# Designing a minibinder against a Bacillales acetyltransferase

Target sequence: MDCILFGSGGHAKVVIDILQAMGTRVIGFMDDYREEDHWRGIPNLGNLKQANEIILNYPQANFLVAIGDNEIRQHIARLLERSGAKFHTAVHPSASIGSDVTIGAGSVLMPGTIVNADSRIGEHCIVNTGGTVDHDCSLGNFVHLSPGVHLAGNVEIDDLSHIGTGASAIPGIRIGSRTIVGAGAVVIRSLPNRVTAVGCPAKIIDINNMNEE

Starting minibinder: MTLEEALRAARSAEEAFEILYAWLDNIEDLEEGREFRRALRRFMREEGPGYSAASRASLRRLMRSVEYEINFLQ

The predicted pose of the binder on its target:
Amino acid sequence: MDCILFGSGGHAKVVIDILQAMGTRVIGFMDDYREEDHWRGIPNLGNLKQANEIILNYPQANFLVAIGDNEIRQHIARLLERSGAKFHTAVHPSASIGSDVTIGAGSVLMPGTIVNADSRIGEHCIVNTGGTVDHDCSLGNFVHLSPGVHLAGNVEIDDLSHIGTGASAIPGIRIGSRTIVGAGAVVIRSLPNRVTAVGCPAKIIDINNMNEE
Amino acid sequence: MTLEEALRAARSAEEAFEILYAWLDNIEDLEEGREFRRALRRFMREEGPGYSAASRASLRRLMRSVEYEINFLQ
């Protein structure tokens, strides 16, 4: 199964290592801002202007959007999908995956991750290095669990939310869409959509996409 | 109605962002992408200084997204 990456930054380096550990061939990458013909031994296939052509030339390849920022990853995924792209799921072989777990297309599970029984991970998610998702969790689409995040059982996280490095959530809480949890935060109460929460215990300090007045 | 007109009619920062996300999702050709980029640049210059750091970061992400859209449409 061949894979084409979008992106050639720091996150993409790790994704390449995961795909190689899986035995998946990375046949090329796309990037709108890198002009070199090769990067890390991988051919540059072009940029988004050429998306339709690239997809037609590689009909058997799946894509992976190797961009860390949730909203940018979503936008790129939409553009590639409009050109007919299908998406690859990357799970590092060291990840521990429990029974009845589902993982959506385009998602990446980094080395050392744990996803326990009956959990559902949506499309284009990032469960970053050493992150853990306990039993019966539900992640929406384009969710990013930063390195060292620990979710207890029955946690729900809606689309586009970003859980900062080393943060944790106690059992049974829900984190709404487009919500940001600060690094090291301990979430002990459910959080609504579109907020930023920090600290131990986590407290809301901002409502995203609004003025601070 | 243009994006600039819609943004001027917005009654809150929340409404302004809803307008921006909706218009971004509905760009269909290169001229619309370039018009979005111009309007967003103006909005960031004129309204951005009054926004929180998190909201300004969201505006920068919107700018990156429209640049990708423009590249795609070229």

All structures and binding effects described here are computer predictions rather than measurements.

## The target's C-terminal loop and the face around Leu48

Q: Design 1 makes the mutation G50L in binder helix 3, where Gly50 only grazes target Asn211. What does a leucine do here?

A: The predicted effect is neutral, so the starting design remains the running best. Leu50 also just grazes Asn211, and the added bulk apparently finds little to rest against.

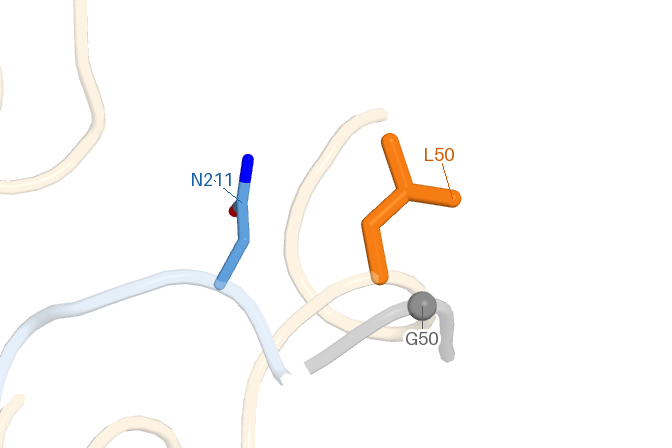
G50L beside target Asn211, with the old side chain in gray, the new one in orange and target residues in blue, as in all close-ups. Only one of the repeated predictions is pictured each time, with dashes for its possible hydrogen bonds; the text follows the consensus of the predictions, so the two can differ.

Q: Design 2 combines A13L, R61E and F72I. Ala13 in helix 2 touches target Asn211. In helix 4, Arg61 lies against target Asp69 and Glu71, forming a salt bridge with Asp69, while Phe72 rests on target Leu48, Ala51, Leu79 and Arg82. How does it fare?

A: It comes out far behind in the prediction, with no reliable placement on the target. Glu61 would face like charges, and isoleucine would cover less surface than a ring. Either could hurt, but the three mutations cannot be separated.

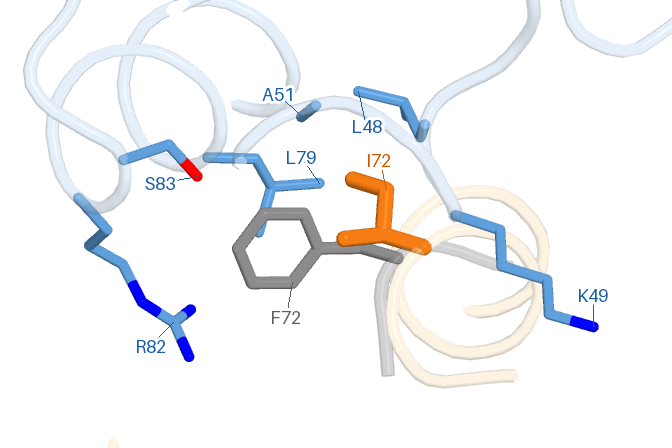
F72I overlaid on the earlier design's pose, with target Leu48, Ala51, Leu79 and Arg82.

Q: Design 3 carries only S58K. Ser58 in helix 4 hydrogen-bonds to target Asn209. What follows?

A: The predicted effect is strongly negative, and the binder's position becomes uncertain. A long, charged lysine probably cannot fit where the small serine sits.

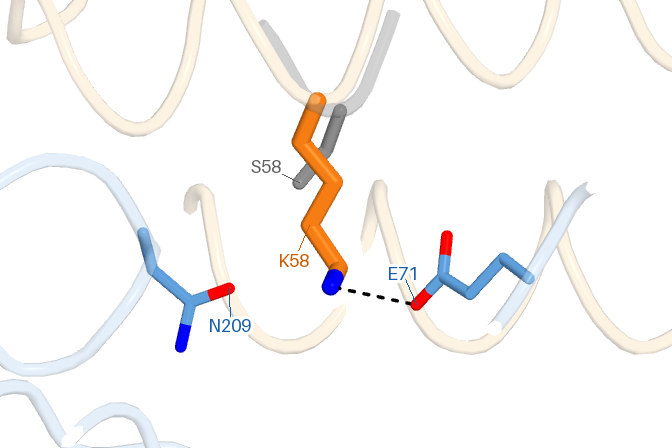
S58K with target Glu71 and Asn209.

Q: Design 4 makes S52Y, Y68F and F72V. Loop residue Ser52 hydrogen-bonds to target Asp206 and touches Glu212. Tyr68 in helix 4 nestles among target Phe6, Asp32, Tyr33, Leu48, Ile72 and Ile76, and Phe72 covers the neighboring Leu48–Leu79 patch. What is the result?

A: The design badly underperforms in silico and yields no dependable complex. Tyrosine may crowd the loop and valine may underfill the patch, though no single cause is isolated.

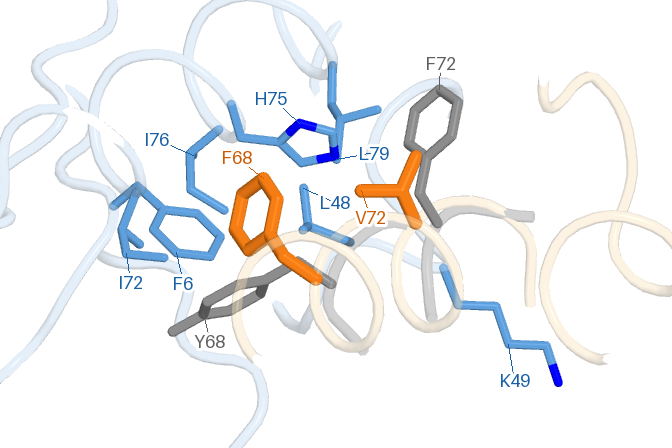
Y68F and F72V overlaid on the earlier design's pose, with target Phe6, Leu48, Ile72, Ile76 and Leu79.

## Helix 2 and the contacts at either end of helix 4

Q: Design 5 introduces Y21D in helix 2, where Tyr21 leans on target Glu71 and hydrogen-bonds to it. How does aspartate compare?

A: It comes out behind in the prediction. Asp21 forms a salt bridge with target Arg194 but gives up Glu71. Binder Arg61 also loses its packing on Glu71, and binder Phe72 slips off target Leu48. The new charge pair seems a poor substitute for the tyrosine's reach and surface.

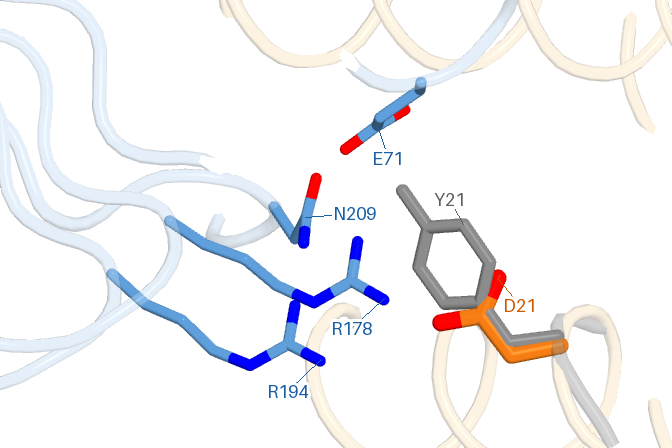
Y21D with target Glu71, Arg178 and Arg194.

Q: Design 6 pairs E18D with F72Y. Glu18 in helix 2 has no stable partner on the target, while Phe72 lies on target Leu48, Ala51, Leu79 and Arg82. What happens?

A: The predicted effect is positive, and this becomes the running best. Asp18 makes a salt bridge with target Arg194, this time with binder Tyr21 in place. Tyr72 keeps the ring's contacts and adds a hydrogen bond to target Ser83, although binder Ser52 leaves target Glu212. Either new polar link could account for the gain.

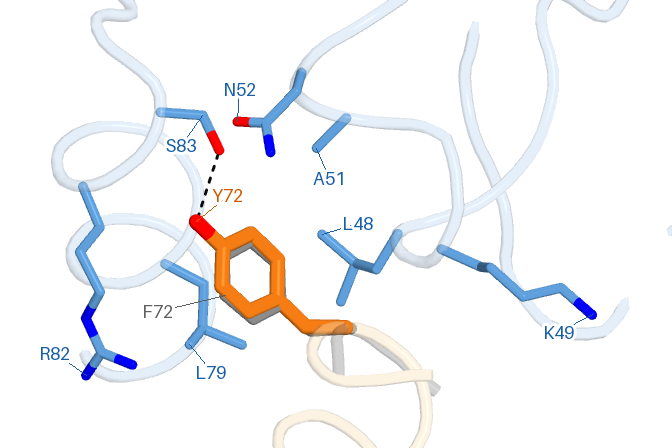
F72Y with target Leu48, Ala51, Leu79, Arg82 and Ser83.

Q: Design 7 adds E14N, G50K and S55G. Glu14 in helix 2 touches target Met210. Gly50 now brushes target Asn209 and Asn211, and Ser55 in helix 4 brushes Asn208 and Asn209. Where does this land?

A: It outperforms design 6 in silico and takes over as the running best. Asn14 hydrogen-bonds to target Asn209 and makes a backbone hydrogen bond with Arg194. Lys50 gains a backbone hydrogen bond with target Asn211, Gly55 hardly meets Asn209, and binder Ala54 settles against Asn208. The group may fit this polar loop more closely, but individual credit is unclear.

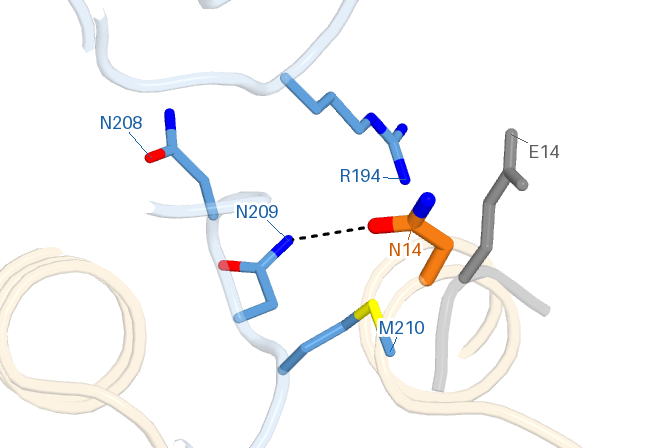
E14N with target Arg194, Asn209 and Met210.

## The middle of helix 4

Q: Design 8 makes S65T. Ser65 sits against target His75 and shares a backbone hydrogen bond with it. Does an extra methyl group matter?

A: The predicted effect is negative. Thr65 still touches His75, but the hydrogen bond disappears. Threonine's branched side chain may disturb the close approach of the two helices.

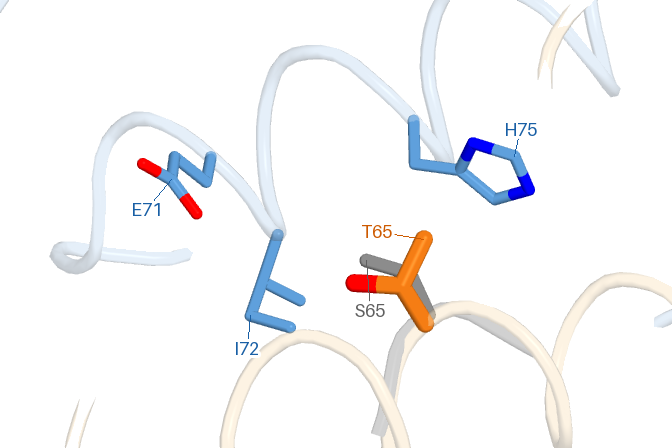
S65T with target Glu71, Ile72 and His75.

Q: Design 9 tries R61Y. Arg61 lies along target Asp69 and Glu71, with a salt bridge to Asp69. What does a ring do in its place?

A: The design underperforms in silico. Tyr61 contacts target Asp69 and Ile72 but cannot form the salt bridge. Elsewhere, binder Tyr21 gains packing on target Glu71 and binder Tyr51 on Met210, while the Asn14 bond to target Asn209 and the Ala54 contact with Asn208 vanish. This acidic spot likely prefers a positive charge.

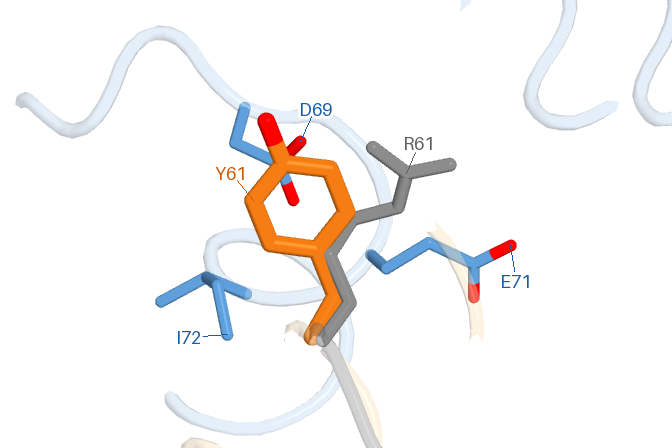
R61Y with target Asp69, Glu71 and Ile72.

## The flanks of the interface

Q: Design 10 combines L24Q and Y51N. Leu24 in helix 2 rests on target His75. Loop residue Tyr51 lies on target Asn209 and has a backbone hydrogen bond with Asn211. How do two amides fare?

A: The design falls far behind in the prediction, and its binding mode is unresolved. Both mutations exchange nonpolar surface for polar groups, which may weaken packing at one site or both.

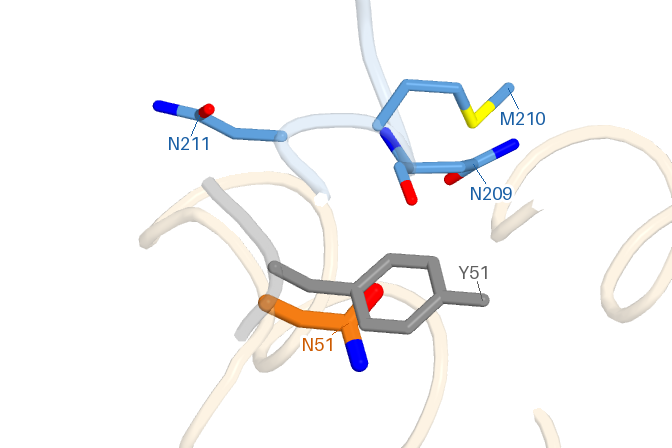
Y51N with target Asn209, Met210 and Asn211.

Q: Design 11 makes A13N and Y72Q. Ala13 now touches target Asn209 and Met210. Tyr72 covers target Leu48, Ala51, Leu79 and Arg82 and bonds to Ser83. What is the outcome?

A: The predicted effect is sharply negative, with no trustworthy docking. Glutamine can hydrogen-bond but offers the leucines no broad, flat face. Every design lacking a ring at position 72 has fared this way, although each carried other mutations too.

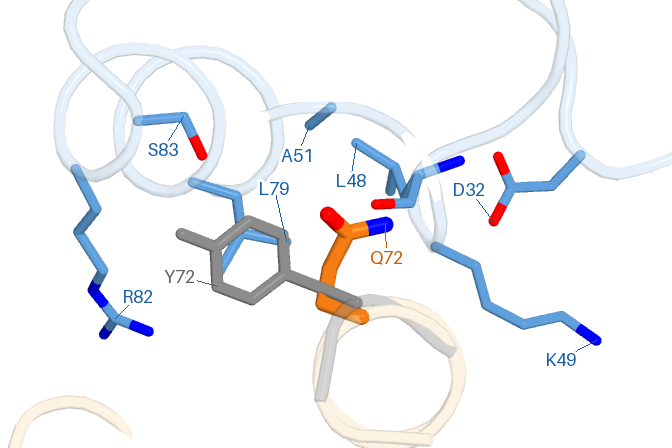
Y72Q overlaid on the earlier design's pose, with target Leu48, Leu79, Arg82 and Ser83.

Q: Design 12 lengthens an acid in helix 2 with D25E. Asp25 forms a salt bridge with target Arg78. What changes?

A: It comes out about level in the prediction, and design 7 stays the running best. Glu25 only skims Arg78, and binder Asn14 loses its bond to target Asn209. Neither link appears essential.

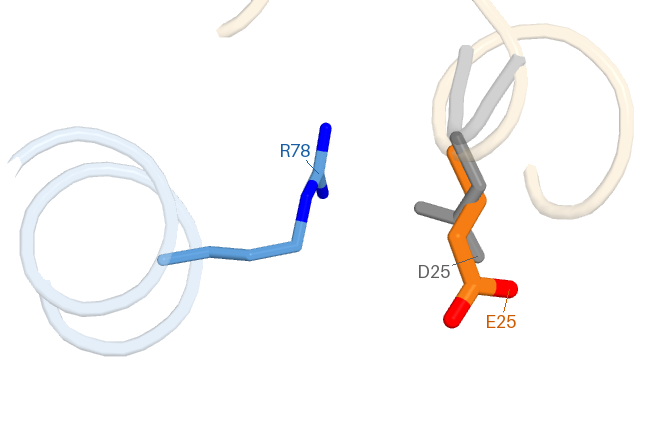
D25E with target Arg78.

## Helix 4 and the loop before it

Q: Design 13 carries R64I alone. Arg64 in helix 4 leans on target Ile72. How does isoleucine do?

A: It comes out ahead in the prediction and is the new running best. Ile64 keeps the Ile72 contact, and binder Tyr51 picks up target Met210. Arginine had no salt bridge here, so a compact hydrocarbon probably suits this nonpolar neighbor better.

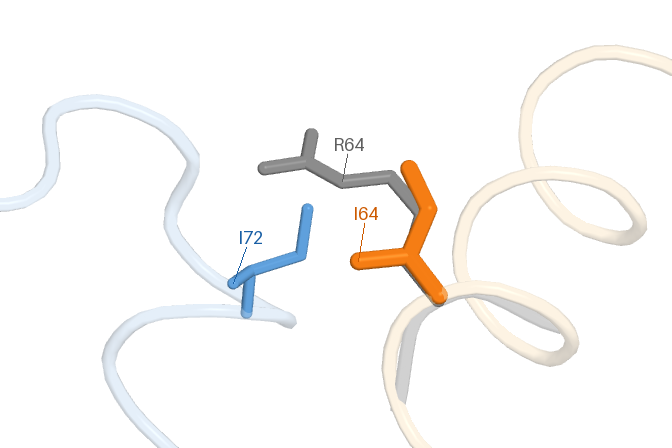
R64I with target Ile72.

Q: Design 14 makes A54I and E69S, both in helix 4. Ala54 scarcely reaches target Thr196 and Asp206. Glu69 hydrogen-bonds to target His75 and forms a salt bridge with Arg82. What is the net effect?

A: The predicted effect is positive, so both mutations enter the running best. Ile54 packs against Thr196 and Asp206, plausibly filling a gap. Ser69 keeps the His75 bond without the salt bridge, and target Arg82 gains a backbone hydrogen bond with binder Ile27. Each mutation's share is unknown.

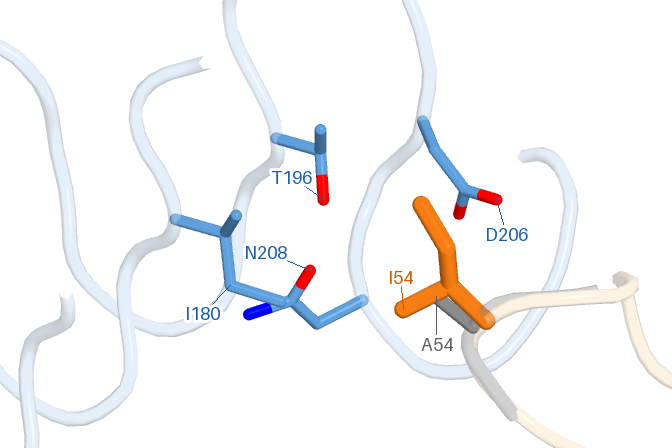
A54I with target Ile180, Thr196 and Asp206.

Q: Design 15 pairs Y51W with Y68F. Tyr51 rests on target Asn209 and Met210, and Tyr68 sits among target Phe6, Asp32, Tyr33, Leu48, Ile72 and Ile76. Are these aromatics interchangeable?

A: The pair underperforms in silico. Phe68 keeps the same neighbors, but Trp51 only grazes target Asn209, Met210 and Glu212. Binder Asn14 loses its backbone bond with target Arg194, and binder Tyr21 loses its hydrogen bond and packing with Arg178. Tryptophan may be too bulky for the loop, though the missing hydroxyl at position 68 could also matter.

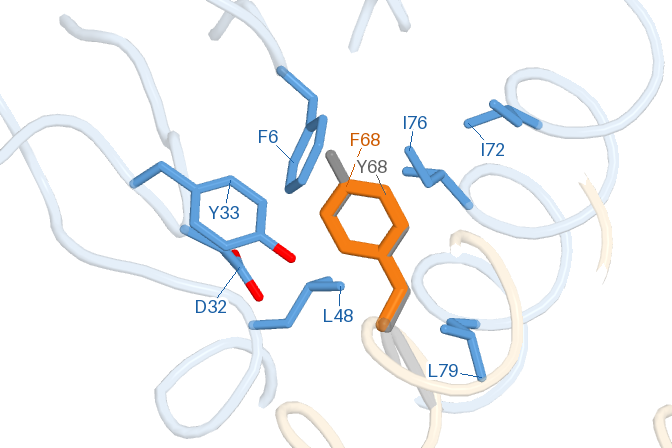
Y68F with target Phe6, Asp32, Tyr33, Leu48, Ile72 and Ile76.

Q: Design 16 makes A13M and Y51L. Ala13 touches target Met210, and Tyr51 touches both Asn209 and Met210. What results?

A: The prediction is essentially unchanged, and the running best stands. Met13 keeps the Met210 contact, while Leu51 holds only Asn209. Binder Asn14 gains a contact with target Asn208, Ser52 one with Asn211, and Ser58 a hydrogen bond to Asn209. These gains may offset the smaller footprint at position 51.

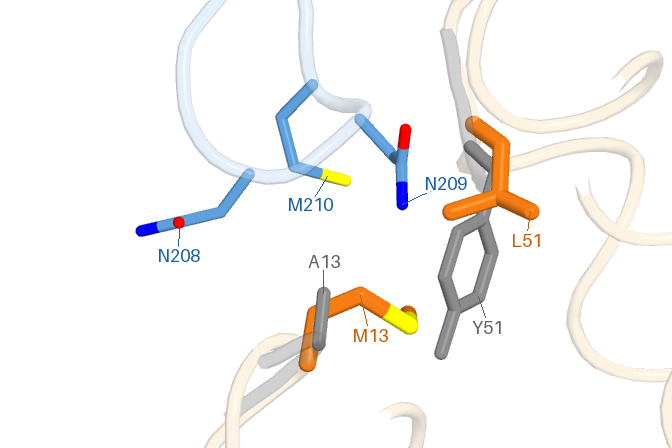
Y51L and A13M with target Asn208, Asn209 and Met210.

## The whole interface

The best design overall is design 14, which carries E14N, E18D, G50K, A54I, S55G, R64I, E69S and F72Y. It comes out far ahead of the start in the prediction, with a confidently modelled interface.

Final sequence: MTLEEALRAARSANEAFDILYAWLDNIEDLEEGREFRRALRRFMREEGPKYSAIGRASLRRLMISVEYSINYLQ

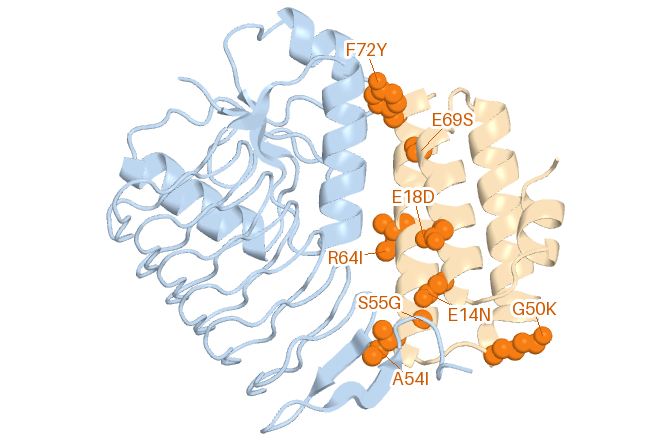
The final complex, with the target in pale blue, the binder in pale orange and side chains that differ from the start as orange spheres.

The predictions favor a binder whose helix 4 covers the target's nonpolar patches. Tyr68 sits by target Phe6, Leu48 and Ile76, Tyr72 spans target Leu48 and Leu79 and reaches Ser83, and Ile64 meets target Ile72. Ile54, favored together with Ser69, extends the packing to target Thr196.

Around this core, the predictions favor matched polar partners: Arg61 for target Asp69, Ser65 for His75, Tyr21 for Glu71 and Arg178, and, with less direct evidence, Asp18 and Asn14 for Arg194. Leu24 on target His75 and Tyr51 and Ser52 on the Asn209 loop complete the fit.

The clearest mutations to avoid are lysine at binder position 58, aspartate at 21, tyrosine at 61 and threonine at 65. Combined mutations also warn against removing the ring at 72, or making 24 and 51 small or polar together. Salt bridges alone are a poor guide, since the predictions tolerate losing those at positions 25 and 69 and do not reward gaining one at 21.